# Side-chain replacements in a minibinder against a Capnocytophaga XRE family transcriptional regulator

Target regulator: MIQAHTIQVNLKPEIIAQIDDTAIAHLHIKTSENTSTLKKWMRYGSEKLTHYSFLIALSEVFSLPVEELVEVHRS

Starting 80-residue minibinder: SRALLASIEEKFDIIERLAGQAGPDDPAMKDELSRYVDMLQNEMVIFAVEARDDPELRRDLRKATARYLRVHAFAMRKLQ

This is the structural model for those sequences.
Amino acid sequence: MIQAHTIQVNLKPEIIAQIDDTAIAHLHIKTSENTSTLKKWMRYGSEKLTHYSFLIALSEVFSLPVEELVEVHRS
Amino acid sequence: SRALLASIEEKFDIIERLAGQAGPDDPAMKDELSRYVDMLQNEMVIFAVEARDDPELRRDLRKATARYLRVHAFAMRKLQ
């Protein structure tokens, strides 16, 4: 498996900080997730924040490629 | 990398086959499909990071992303 190394992917803190109510509204439209659900993910964390389908939606909101949204941590 | 892209493409084929099988009450099939979907999405994120500075890989990523959206939507309908 190419993922044999310990690899952790997280949203960059500066991206999380930019997710305001306007961004949540756009994410709601693109993902069909309730805004309350999206706010919970932002506040408490969620594995869904780094699912590729969500990252695609987020990339469209910020007009950034997926690789600019995340940081990769290798042990 | 070419090895990761090949793994992604193989998983597209596997997921399409599993999701295309008729079997609305097959929990073993749904579990297997879900495992492949989880592996695929992780590989897509890693591939996107690896493709950052390589124009040939960026082209491959765009094609794989378009296919991912179709395959993922199909798989999710079967898992619901």

The site combined a helical surface of the target (Y52, S53, L55, I56, V66, E67 and E68), its loop residue H51, and its strand residues I7, V9, V70, V72 and R74. The binder faced it with helices 2 and 3. Every structure here was predicted, and every binding outcome was computed from those models rather than measured.

Each mutant was made from, and compared with, the best design up to that point, called the working design. Residues belong to the binder unless marked as the target's.

## V45Y

V45, on helix 2, sat against target V9, Y52 and L55. Replacing it with tyrosine caused a large predicted loss. No reliable binding pose emerged, probably because the ring needed more room than this hydrophobic patch offered.

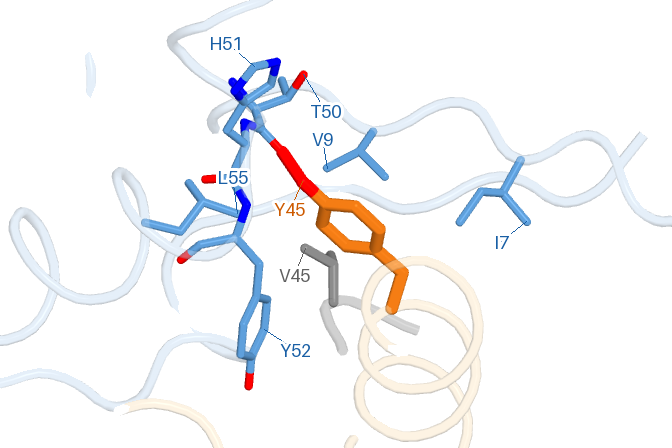
V45Y, with the old side chain gray, the new one orange, and target residues including V9, Y52 and L55 blue. Only one of the repeated predictions is pictured each time, with dashes for its possible hydrogen bonds; only those that persist from model to model count as bonds in the text.

## R52H+L61W

R52 on helix 2 hydrogen-bonded to the backbone of target E67 and formed a salt bridge with target E68, while L61 on helix 3 grazed target Y52. The double mutant scored far below the working design. It could not be placed with confidence. Losing arginine's reach and charge or adding tryptophan's bulk could each have been responsible.

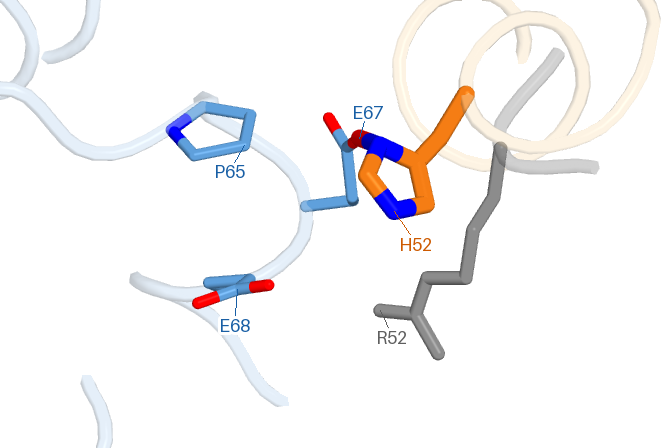
R52H beside target P65, E67 and E68.

## E50D+R58Q

E50 on helix 2 had no consistent partner, and R58 on helix 3 formed a salt bridge with target E67. With both replaced, predicted binding was stronger, and this became the working design. D50 made a salt bridge with target R74, while Q58 held target E67 through a hydrogen bond. The shorter acid may have positioned its charge better, although neither replacement was tested alone.

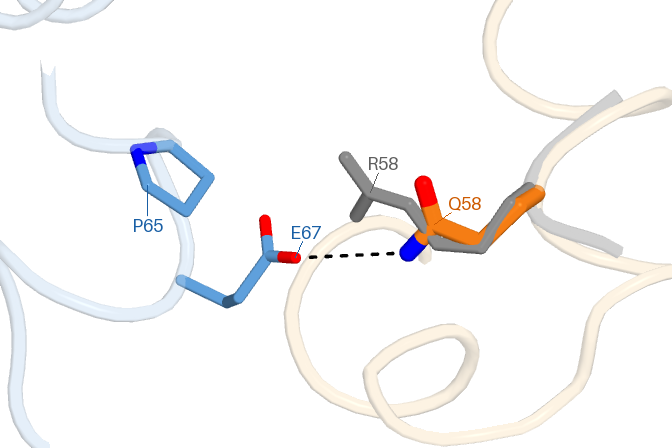
R58Q near target P65 and E67.

## M44V+V45F

These helix 2 neighbors both rested on target Y52, with V45 also reaching target V9 and L55. The predicted loss was large. No dependable complex was obtained; phenylalanine may have crowded the patch, and shortening methionine may have left the target's tyrosine less covered.

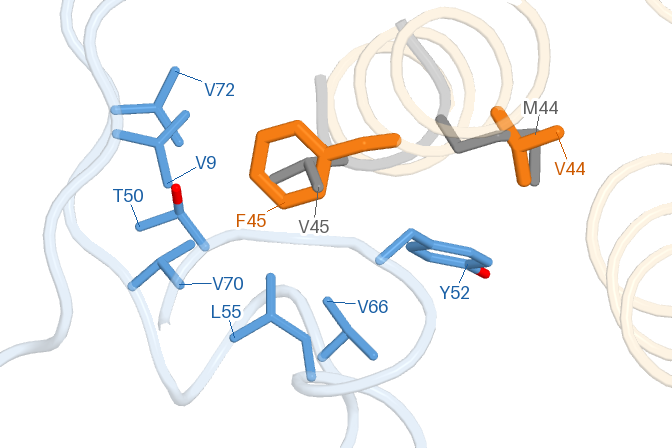
M44V+V45F among target residues including V9, Y52, L55 and V66.

## L61E

L61 made only glancing contact with target Y52. Glutamate in its place left predicted binding much weaker, with no trustworthy pose. So light a contact hardly explained that. Leucine may have supported the binder's own helix packing, where a charge would be costly.

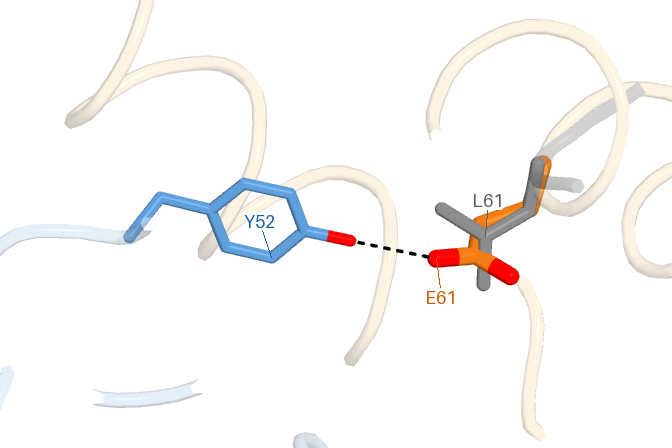
L61E next to target Y52.

## A48G

The methyl group of A48, on helix 2, lay against target V66. The glycine mutant scored far below the working design. Its placement was uncertain, but glycine both removes that methyl and tends to destabilize helices, and either effect could have mattered.

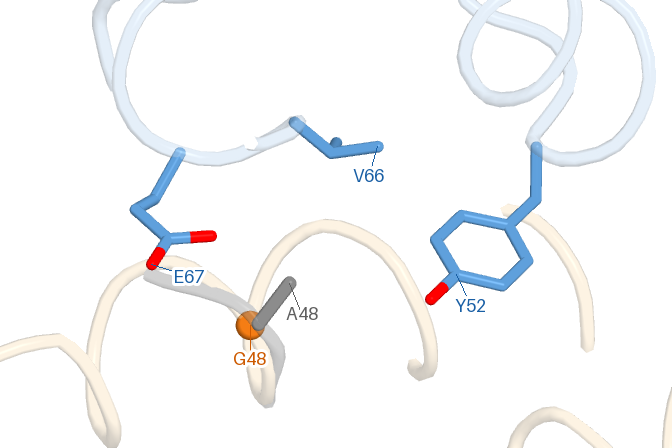
A48G with target Y52, V66 and E67.

## N42H

N42, on helix 2, had no lasting contact with the target. Histidine brought a predicted gain and was carried forward. H42 brushed target I7 and V9, and neighboring Q41 acquired a hydrogen bond to the backbone of target Y52. The benefit may therefore have been partly indirect, through better seating of the helix.

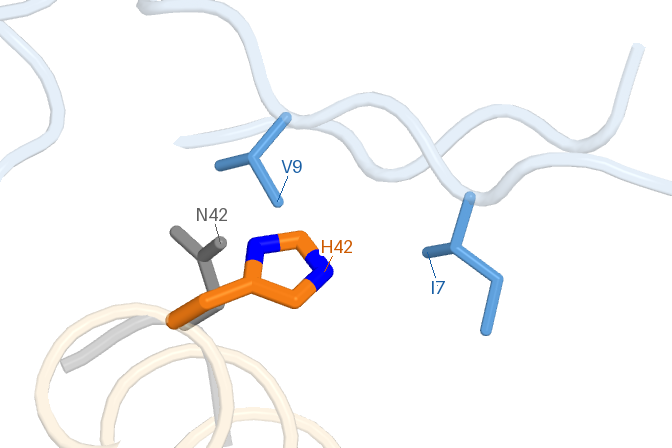
N42H alongside target I7 and V9.

## T65F

T65, on helix 3, both leaned on target Y52 and hydrogen-bonded to it. With phenylalanine, predicted binding was about the same, so threonine stayed. F65 gave up the hydrogen bond but touched target Y52 and I56. Elsewhere, Q41 gained hydrogen bonds to target S53, D38 approached the like-charged target E47, and V45, A48 and Y68 each lost some packing. These changes plausibly canceled out.

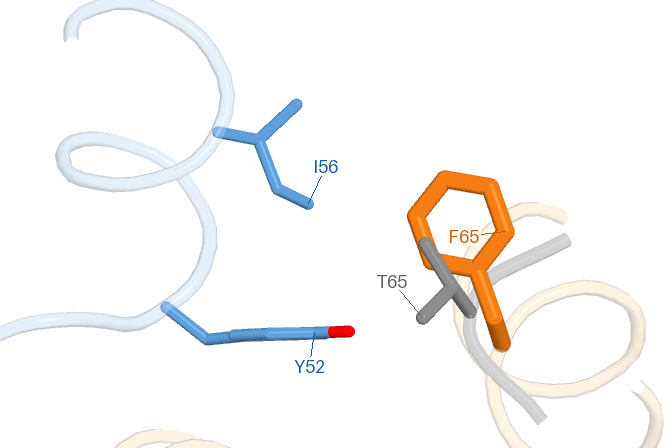
T65F beside target Y52 and I56.

## V45T

Threonine resembles valine in shape but brought a hydroxyl to where V45 met target V9, Y52 and L55. The result was a predicted loss. T45 kept only the contact with target L55, suggesting that the position needed nonpolar character as well as a suitable size.

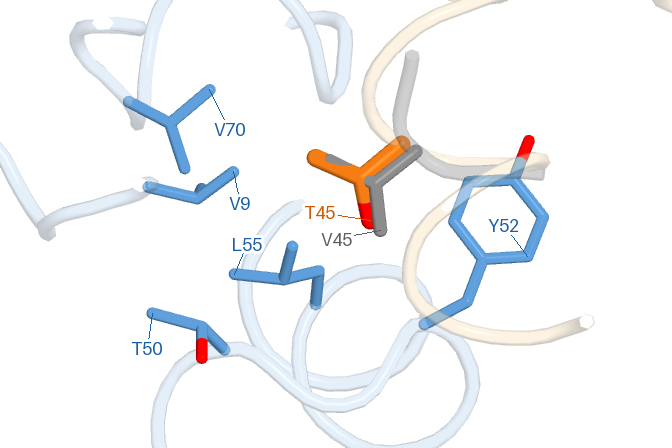
V45T amid target residues including V9, Y52 and L55.

## I46V+L69I

I46 on helix 2 lay against target I7, and L69 on helix 3 against target I56. This mutant scored about level with the working design and was not kept. V46 only skimmed target I7 and R74, as I69 did target I56. V49 lost contact with target E67, while Y68 gained a hydrogen bond to target S53. Close packing at 46 and 69 seemed dispensable.

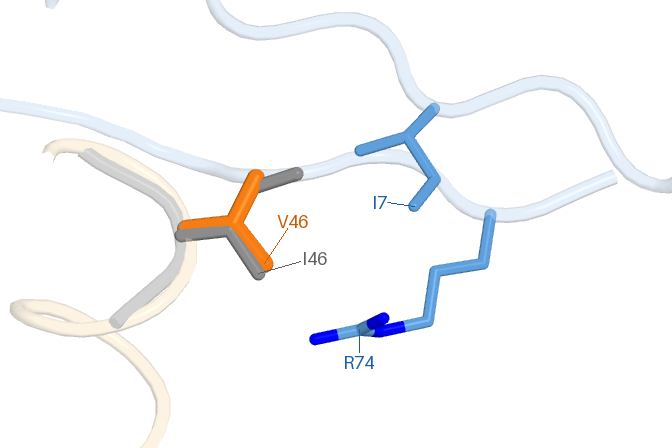
I46V near target I7 and R74.

## Y68F

In the working design, Y68 on helix 3 rested against target Y52 and S53. Removing its hydroxyl made predicted binding stronger, and F68 was retained. The ring kept both contacts and also reached target I56, a good match for its more hydrophobic tip.

Target S53 also gained hydrogen bonds from Q41, to both backbone and side chain, and packing from H72. In exchange, V45 lost its packing against target V9, A48 loosened from target V66, and the salt bridge between R52 and target E68 disappeared. The binder apparently settled toward target S53.

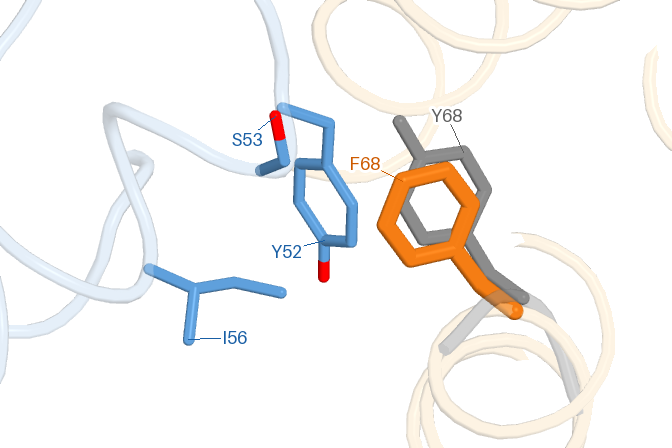
Y68F with target Y52, S53 and I56.

## V45F

V45, now touching target Y52 and L55, was changed to phenylalanine with M44 intact. A large predicted loss followed. F45 reached target V9, L55, V66 and V70 but no longer rested on target Y52, and V49 parted from target E67. As with tyrosine, the ring was probably too big to let the helix sit properly, despite its new contacts.

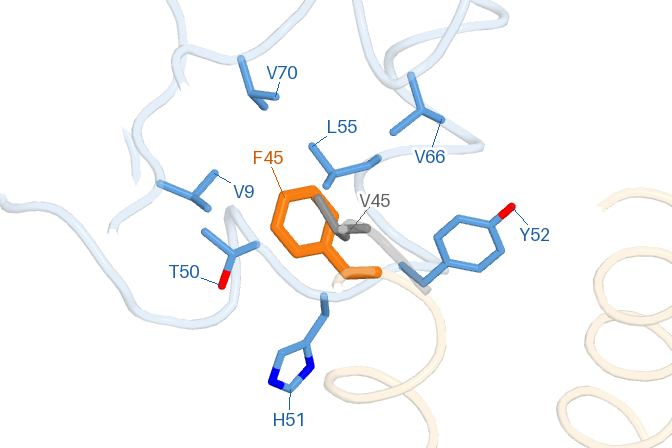
V45F surrounded by target residues including V9, L55, V66 and V70.

## D38R+F68V

D38 on helix 2 sat near another acid, target E47, while F68 covered target Y52, S53 and I56. The pair scored below the working design. R38 made only faint contact with target E47 and H51, and V68 held only target Y52, although V45 regained target V9. Any relief of charge repulsion was probably outweighed by losing the ring.

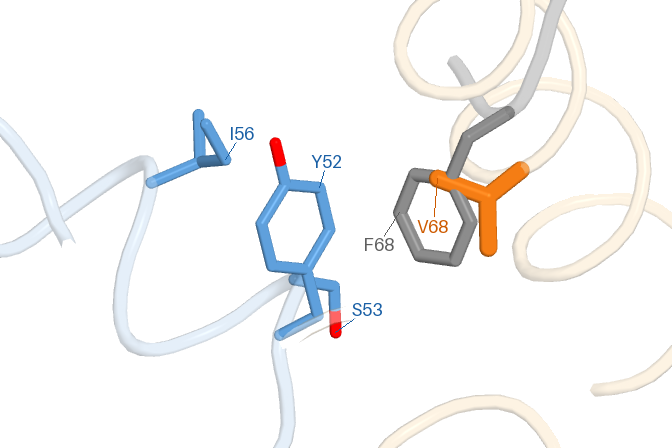
The F68V replacement of the pair, near target Y52, S53 and I56.

## Q41N

Q41, on helix 2, lay along target H51 and hydrogen-bonded to the backbone of target Y52 and S53 and to the latter's side chain. Shortening it left predicted binding essentially unchanged, and glutamine remained. N41 preserved those interactions and added a backbone-to-backbone hydrogen bond with target Y52, so either amide appeared to serve.

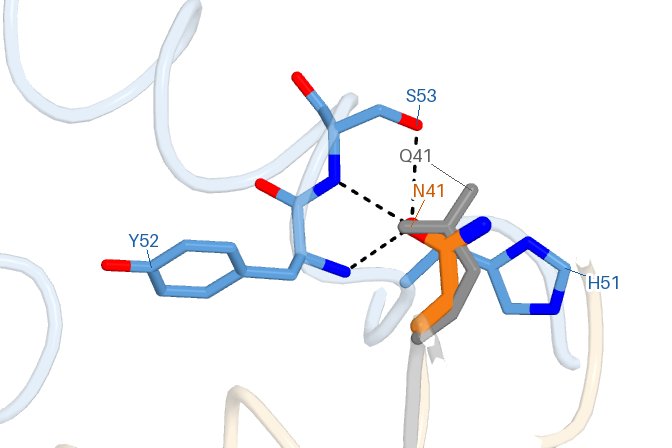
Q41N beside target H51, Y52 and S53.

## A48E

By this point A48 only lightly touched target Y52, V66 and E67. Predicted binding was weaker with glutamate. E48 pressed against target Y52 and V66 and hydrogen-bonded to the tyrosine, but its charge lay close to target E67. Repulsion and the cost of partly burying an acid likely exceeded the benefit.

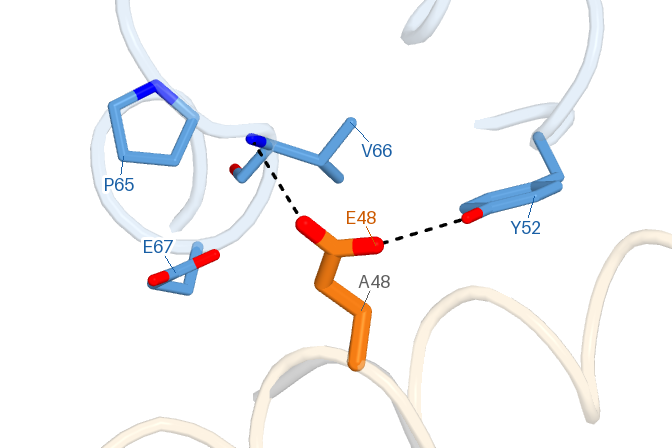
A48E facing target Y52, P65, V66 and E67.

## F68V

Here F68, which spanned target Y52, S53 and I56, became valine with D38 untouched. This gave a predicted loss. V68 again reached only target Y52, supporting the idea that the smaller side chain could account for the D38R+F68V result.

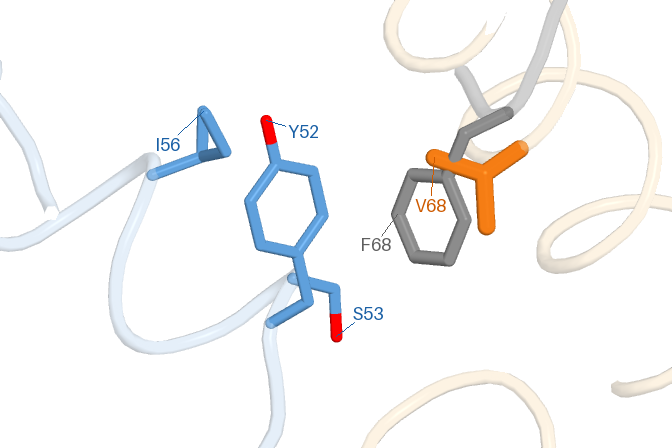
F68V alone, with target Y52, S53 and I56.

## L69Q

L69 was now in marginal contact with target I56. The glutamine mutant scored about the same as the working design and was not adopted. Q69 packed against that isoleucine, suggesting an edge position where a polar tip could remain in water.

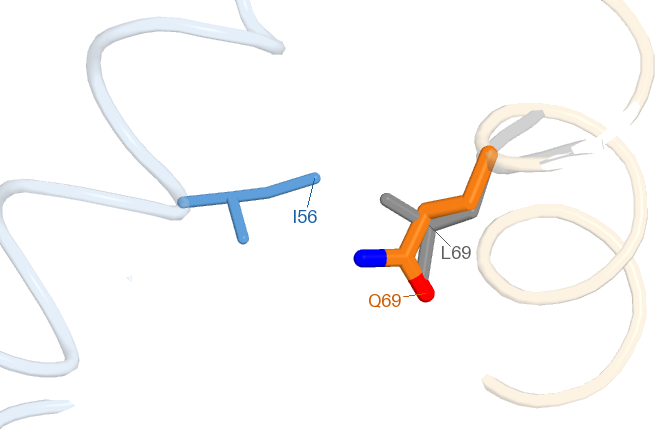
L69Q next to target I56.

## The best design and what the target wants

The best design carried N42H+E50D+R58Q+Y68F. It scored far above the start and had a confidently predicted interface.

Final sequence: SRALLASIEEKFDIIERLAGQAGPDDPAMKDELSRYVDMLQHEMVIFAVDARDDPELQRDLRKATARFLRVHAFAMRKLQ

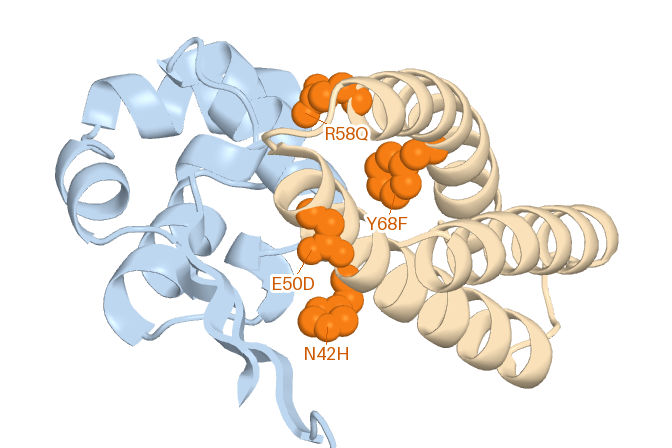
The final complex, with the target pale blue, the binder pale orange and the side chains of N42H+E50D+R58Q+Y68F as orange spheres.

The predictions favor a binder that surrounds target Y52 with M44, V45, T65 and F68. Position 45 does best with compact, nonpolar valine, position 48 with alanine, and position 68 with a hydrophobic ring that reaches target I56. Around that center, they favor an amide at 41 to hydrogen-bond with target Y52 and S53, histidine at 42, and D50 together with Q58, the aspartate pairing with target R74. Positions 46, 65 and 69 tolerated the alternatives tried.

The same predictions argue against aromatic rings or threonine at 45, glycine or glutamate at 48, glutamate at 61, valine at 68, and the R52H+L61W pair.